Side-chain swaps in a minibinder for a Spirosoma response regulator

The target was a response regulator transcription factor from Spirosoma, possibly just one domain of the protein.

Target sequence: MATQILLIEDDVQMRENVAELLTLQGFQVETATNGREGISQALVHSPDLILCDIMMPEVSGYQVLEVVRSNRLISKVPFIFLTAKSDPTDLRRGMELGADDYLTKPFTLQNLLNTIESQLK

The starting design was a helical minibinder of 89 residues.

Starting sequence: MSEEERYRVAEIIEALEELLKEVKEEETREIIREAIRILRSGPDEILFGDNLVVFLQAMVLLHGQPDTPVKRRAIRQLEALKRYLRRRR

A model of the two together, with the target as the first chain:
Amino acid sequence: MATQILLIEDDVQMRENVAELLTLQGFQVETATNGREGISQALVHSPDLILCDIMMPEVSGYQVLEVVRSNRLISKVPFIFLTAKSDPTDLRRGMELGADDYLTKPFTLQNLLNTIESQLK
Amino acid sequence: MSEEERYRVAEIIEALEELLKEVKEEETREIIREAIRILRSGPDEILFGDNLVVFLQAMVLLHGQPDTPVKRRAIRQLEALKRYLRRRR
């Protein structure tokens, strides 16, 4: 069965292009356009991995992570942040909240695949 | 290809060439160079083989760059090109 990824990204172009890239690589991809939808889709689909942008209106990636980690059904799903910032303070915050890894924009397909694969082993 | 489409492709190539001046990673640079090569061959070439993956990677890389006039111009033209290609699929 194909690995199921949930992509939570509010930017239409980033969401569509990343989802298409991952689909072409053989993943089964579900998308969410905001953090609230992302939480709902995580519960419905029980994905094998979550990719989530940090900076989103209303419900940030940090808030999504907090909800995911507090829900027993999905609390252990690998969670990777997508971030524009590589500031060590921001990286520490994400890891302290329980993120498994992060991926700094801009990233290549190979960067994305390596990060995903390292969390699925 | 119309004169407007040629101008659009030329603007995309210019933006990608500017991006090459900023990018240090050789693997990333090769992706950008291949995207330029495909565009120079003709935008319909994007639809063949693994060229779509190269094109999508270039779009994702460009989107991840700092918000500059060069980036905004390139994204606008890439979005227009993507709509053109959807009609050709």
């Amino acid at each position: 069965m194909a690995t199921q990824i949930l992509l939570i990204e509010d930017d239409v172009q980033m969401r569509e292009n990343v989802a298409e890239l991952l689909t072409l690589q053989g993943f089964q991809v579900e998308t969410a356009t905001n953090g609230r939808e992302g939480i709902s889709q995580a519960l419905v689909h029980s994905p094998d991995l979550i990719l989530c942008d940090i900076m989103m209106p209303e419900v940030s990636g940090y808030q999504v992570l907090e909800v995911v980690r507090s829900n027993r059904l999905i609390s252990k799903v690998p969670f990777i942040f997508l971030t524009a910032k590589s500031d060590p303070t921001d990286l520490r915050r994400g890891m302290e909240l329980g993120a498994d890894d992060y991926l700094t924009k801009p990233f290549t397909l190979q960067n994305l695949l390596n990060t995903i694969e390292s969390q699925l082993k | 290809m119309s004169e407007e489409e040629r101008y659009r492709v030329a603007e995309i190539i210019e933006a990608l060439e500017e991006l090459l001046k900023e990018v240090k990673e050789e693997e990333t640079r090769e992706i950008i160079r291949e995207a330029i090569r495909i565009l120079r061959s003709g935008p319909d070439e994007i639809l063949f083989g693994d060229n779509l993956v190269v094109f999508l990677q270039a779009m994702v890389l460009l989107h991840g760059q700092p918000d500059t006039p060069v980036k905004r111009r390139a994204i606008r033209q890439l979005e227009a090109l993507k709509r053109y290609l959807r009609r050709r699929r």

The target site comprised a helical stretch from Q13 to Q25, the loop P106, F107 and T108, and the next helix at L109 and N111. Every structure and binding outcome here was computed, and none was measured. Each variant was built on, and compared with, the best design so far, called the reference. Swaps always refer to the binder.

The first variant combined E27->Q, Q57->L and R86->Q. E27 had grazed target Q110, Q57 had touched L21 and L109 and hydrogen-bonded to the L109 backbone, and R86 had formed a salt bridge with E16. The model predicted greatly impaired binding and gave no reliable pose. Leucine cannot make that hydrogen bond and glutamine lacks arginine's charge, so either loss could have mattered.

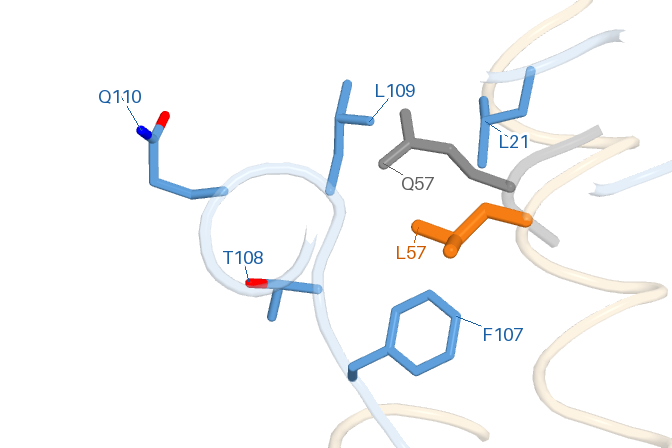
Q57->L beside target L21, F107 and L109, with the old side chain gray, the new one orange and target residues blue. The close-ups each come from a single predicted structure, whose polar contacts are dashed; a bond that most other predictions lack is treated as absent in the text.

Next came V53->H, L56->Q and E79->D. V53 had rested on target L24, L56 had lain against N17, E20 and L21, and E79 had hydrogen-bonded to Q13. Predicted binding fell sharply, and the binder could not be placed with confidence. Polar groups may have suited the target's leucines poorly, though the shorter acid at 79 was also a suspect.

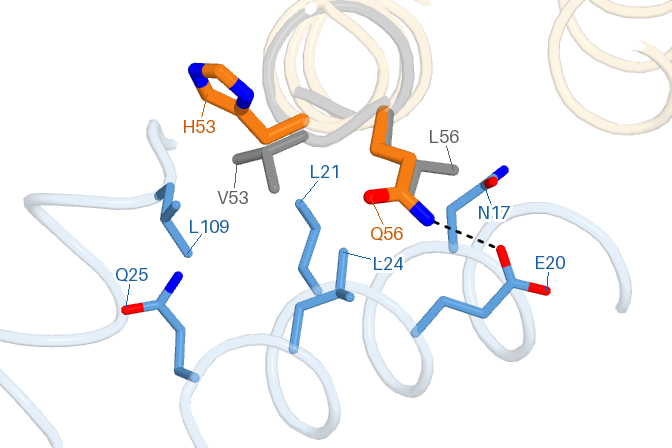
L56->Q and V53->H near target N17, E20, L21 and L24.

L56->F was paired with R89->E, again changing the leucine against target N17, E20 and L21, along with a terminal arginine that had no lasting contact. Predicted binding was judged far worse than the reference, with no dependable pose. Phenylalanine is hydrophobic too, which hinted that shape mattered at 56, although the charge reversal was not tested separately.

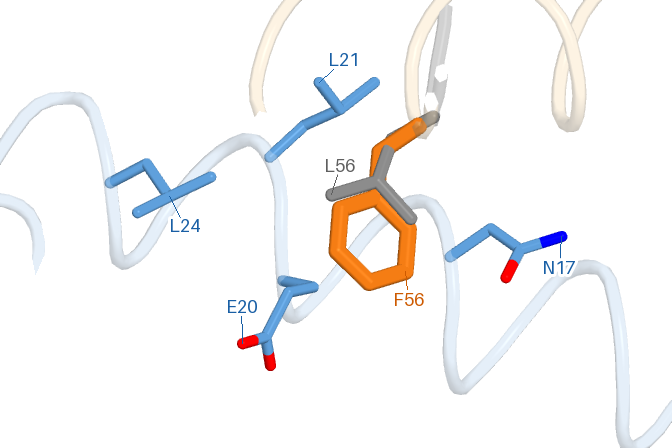
L56->F with target N17, E20, L21 and L24.

I31->D and M59->T replaced the side chains against target T108 and N17, respectively. This was likely a much poorer binder, and its position on the target was uncertain. Both swaps shortened a hydrophobic side chain and made it polar, which may have weakened the interface or the binder's own fold.

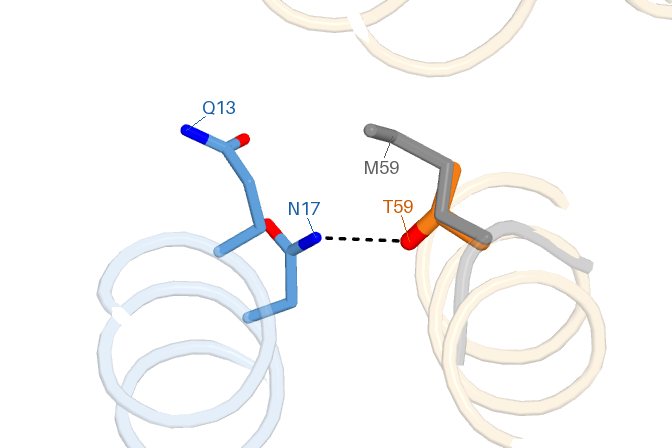
M59->T near target Q13 and N17.

L61->M and Q65->M changed residues near the target loop, where L61 had brushed P106 and F107, and Q65 only P106. The model indicated improved binding. M61 settled against P106 and T108, while M65 made no lasting contact, so the longer, flexible side chain at 61 was the likelier contributor. Binder K82 gained a hydrogen bond to target Q13 as E79 lost its own, and V53 eased off L24. This variant became the reference.

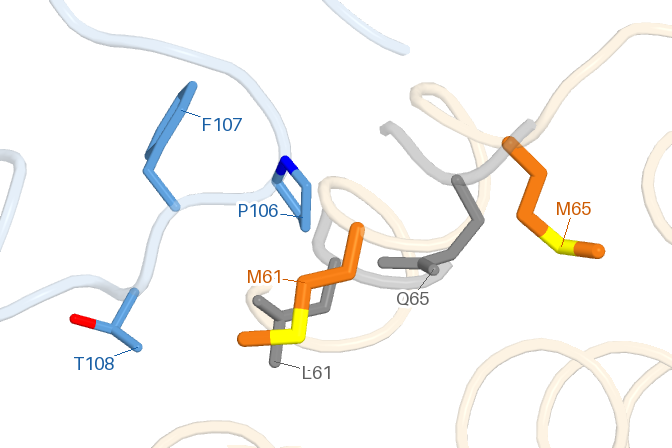
L61->M and Q65->M beside target P106, F107 and T108.

L56->D came with K82->R. L56 had covered part of the target helix, and K82 had hydrogen-bonded to Q13 and N17 and paired with E16. Computed binding dropped steeply, and no trustworthy pose emerged. Arginine kept the positive charge, so suspicion fell more on the aspartate, which would put an acid beside target E20 and L21.

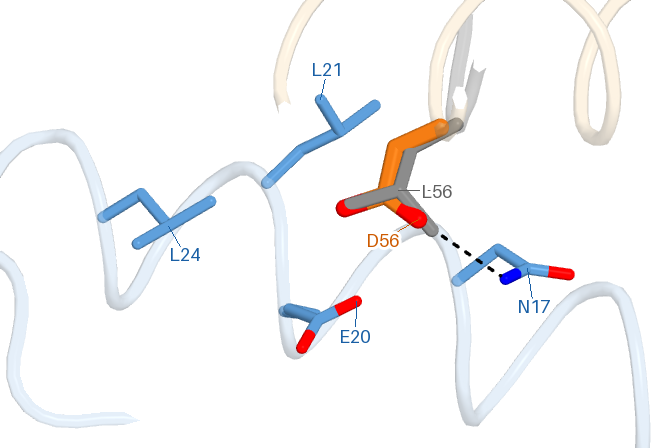
L56->D among target N17, E20, L21 and L24.

L56->W, E79->K and K82->E altered the same leucine and lysine, plus a glutamate that only skimmed target Q13. Binding was predicted to be far worse than the reference, again without a credible pose. Tryptophan may have been too bulky, and E82 may have been repelled by target E16. All the replacements at 56, polar or aromatic, fitted a need for leucine's size and character, but none was made alone.

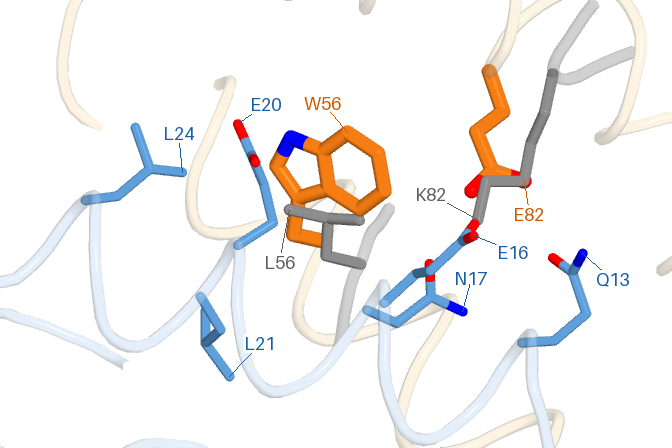
L56->W and K82->E facing target Q13, E16, N17, E20 and L21.

The following variant carried V60->I and H63->L. V60 had sat among target M14, N17, V18 and F107, while H63 had touched D11 and M14 and hydrogen-bonded to D11. This was likely a better binder than the reference. I60 kept valine's partners and also reached L21, and L63 lay against Q13 and M14, giving up the bond to D11. Fuller hydrophobic packing around M14 was a plausible reason, though the credit could not be divided. Both swaps were carried forward.

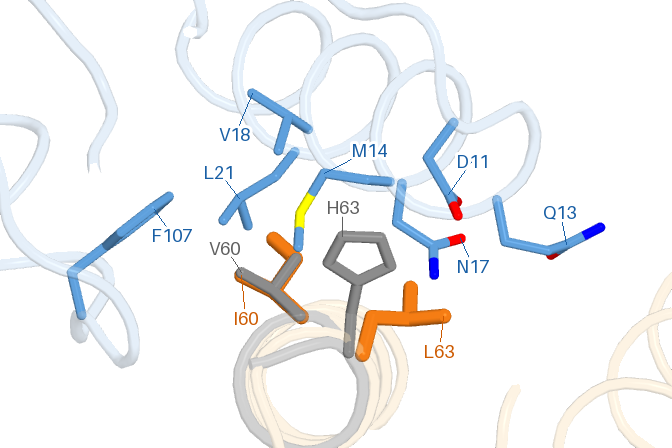
V60->I and H63->L with target D11, Q13, M14, V18, L21 and F107.

A10->R, I32->L and M61->Q were then combined. Of the old residues, only M61 had lasting target contacts, with P106 and T108. The computation pointed to improved binding. Q61 stayed against P106 and hydrogen-bonded to the F107 backbone, while R10 and L32 remained off the interface. Binder K82 and R86 now formed salt bridges with target E20, K82 having left E16 and N17. Binder M59 regained N17, and I31 loosened from T108. An amide that satisfies an exposed loop backbone could explain the gain, though that swap was not isolated. This variant became the reference.

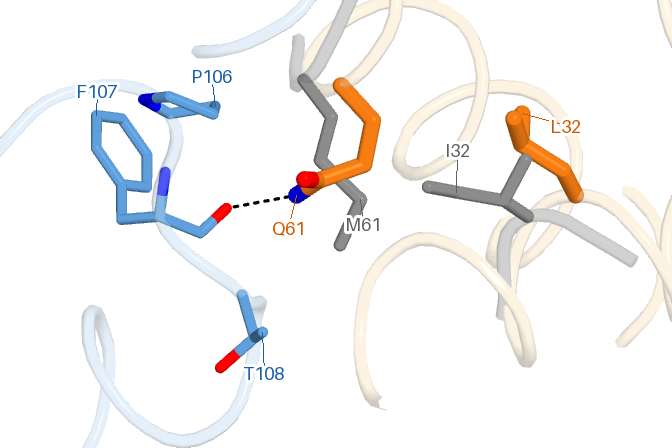
M61->Q and I32->L, shown with target P106, F107 and T108.

E3->R and A80->Q changed residues with no lasting target contact. Modelled binding went down by a large margin. Neither new side chain engaged the target, but binder Q57 lost its hydrogen bond to the L109 backbone and V53 pressed against L21. An indirect shift in the pose may have been responsible.

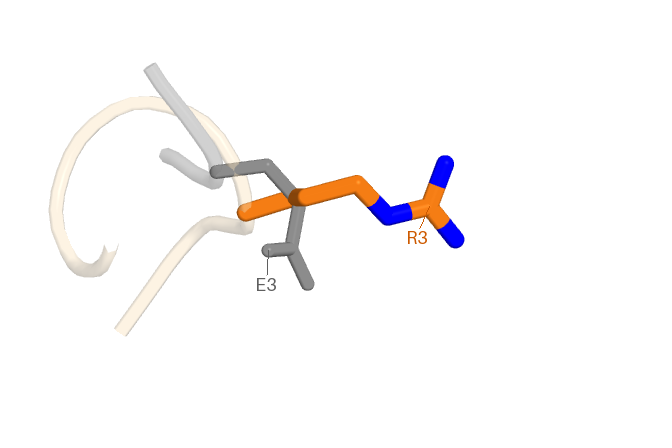
E3->R, with the old binder laid onto the new pose and no target residue close enough to draw.

E25->D and T28->D, both away from the interface, accompanied V53->A, whose valine had lightly touched target L21, L24, Q25 and L109. Predicted binding was judged far below the reference. A53 only grazed L21 and L24. Binder Q61 lost its bond to the F107 backbone and E27 its contact with T108, although K82 regained a bond to N17. A looser hold on the target loop may have contributed.

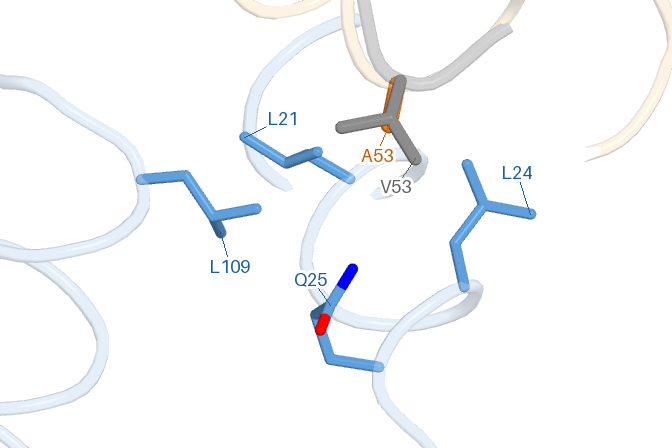
V53->A near target L21, L24, Q25 and L109.

V53->A recurred with Q57->E, replacing both that lightly engaged valine and the glutamine bonded to the target L109 backbone. The result was likely a far weaker binder. A53 kept the same faint contacts and E57 kept the hydrogen bond, so the contacts did not explain the drop. Partly burying a charge beside L109 was one possible cost, and the smaller side chain at 53 another.

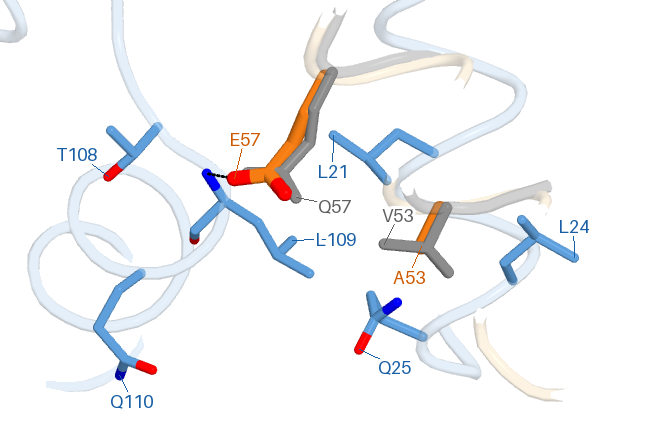
Q57->E and V53->A with target L21, L24, T108 and L109.

R6->E and D44->R reversed the charges of residues that had no lasting hold on the target. The model reported heavily impaired binding. Neither new residue made a steady contact, and the interface offered no explanation.

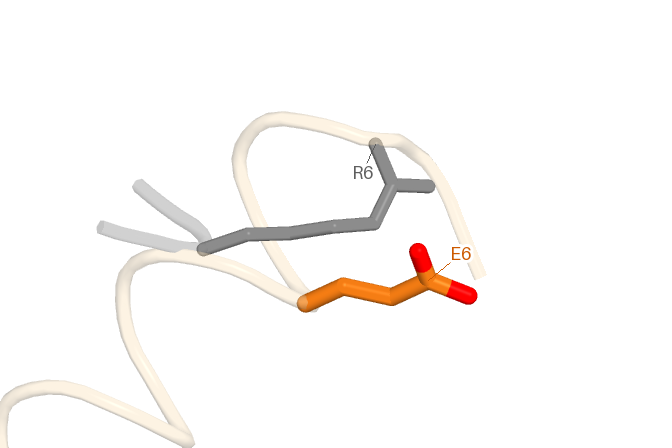
R6->E, with no target residue near enough to be shown.

V9->I and E30->R, both off the interface, joined V53->A at the edge of the target's leucine patch. Expected binding declined greatly. I9 and R30 stayed clear of the target, A53 no longer reached Q25 or L109, and binder K82 gained a bond to N17. These small changes did not account for so large a drop.

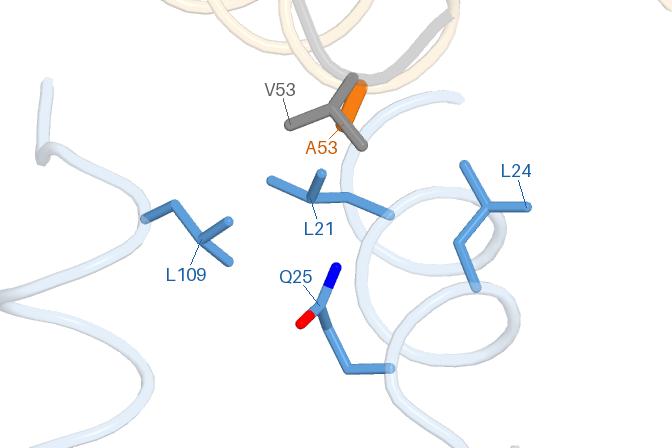
V53->A beside target L21, L24, Q25 and L109.

Another variant put V53->A with M59->Q and I75->L. Besides the valine's light contacts, M59 had leaned on target N17 and I75 had brushed Q13. Its computed binding was far worse than the reference. Q59 and L75 kept those partners, A53 skimmed only L21 and L24, and binder Q57 and K82 added contacts with L21 and N17, respectively. The swap shared with several other large predicted losses cast suspicion on A53, without isolating it.

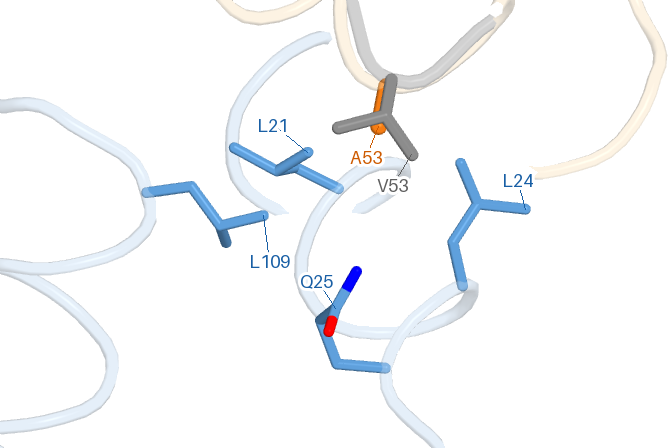
V53->A against target L21, L24, Q25 and L109.

V53->I was combined with E79->Y and R86->P. V53 had skirted the target leucines, E79 had grazed Q13 and N17, and R86 had paired with E20. This was likely a much poorer binder. I53 made firm contact with L21 and Y79 with Q13, but the salt bridge from 86 vanished. Proline also disrupts helices, so it may have outweighed the added packing.

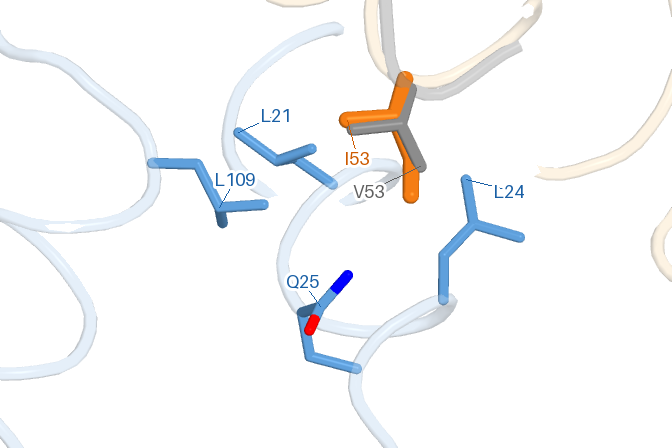
V53->I near target L21, L24, Q25 and L109.

I31->L, I60->M and E79->Y were made together. I31 had brushed target T108, I60 had nestled among M14, N17, V18 and F107, and E79 had lightly touched Q13 and N17. The model predicted severely impaired binding. M60 left M14, N17 and V18 to lie against L21, F107 and T108, while L31 lost contact and Y79 met Q13. Binder Q57 lost its bond to L109 and M59 slipped off N17, though the L56 backbone gained a bond to N17. Unbranched methionine may have fitted the hollow less well and shifted the helix.

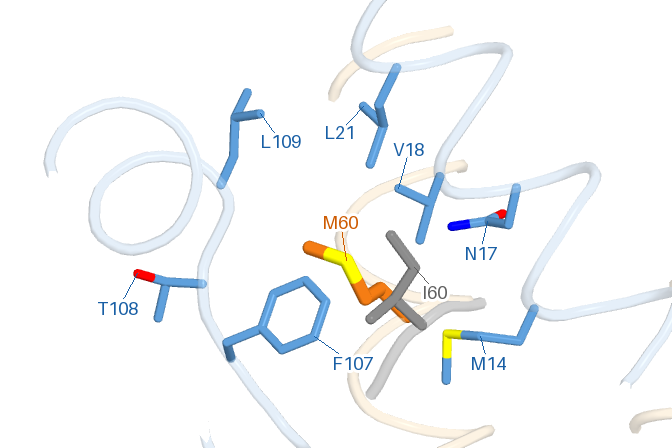
I60->M with target M14, N17, V18, L21, F107 and T108.

The best design overall was the reference reached with A10->R, I32->L and M61->Q, which also retained V60->I, H63->L and Q65->M. It was predicted to bind far better than the start, with a confidently modelled interface.

Final sequence: MSEEERYRVREIIEALEELLKEVKEEETREILREAIRILRSGPDEILFGDNLVVFLQAMIQLLGMPDTPVKRRAIRQLEALKRYLRRRR

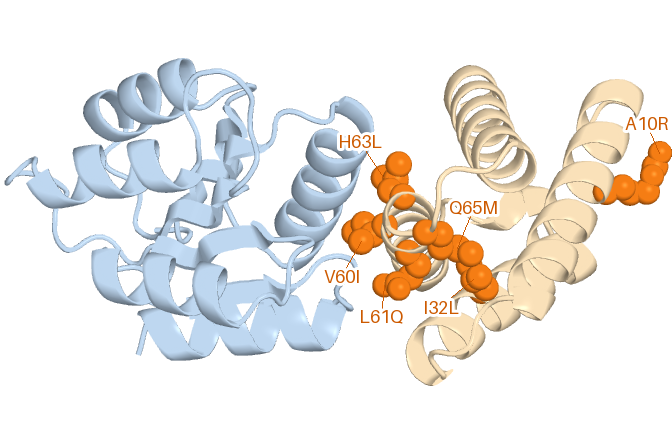
The final complex, with the target pale blue, the binder pale orange and side chains that differ from the start as orange spheres.

The predictions favored an interface carried by the binder's third helix, with medium-sized aliphatic side chains along the target helix. These were L52 on L24, L56 on N17, E20 and L21, I60 among M14, N17, V18 and F107, and L63 on Q13 and M14, with M59 covering N17. They also favored neutral amides facing exposed target backbone, Q57 at L109 and Q61 at F107. At the edges, binder E27 rested on T108, and the positive charges of K82 and R86 complemented target E20.

Since swaps always came in groups, the cautions are inferences. The predictions argued against polar or aromatic residues at 56, replacing V53, leucine or glutamate at 57, methionine at 60, and losing the positive charge at 82 or 86. Charge reversals away from the interface also accompanied large predicted losses, so a position without target contacts was not necessarily free to change.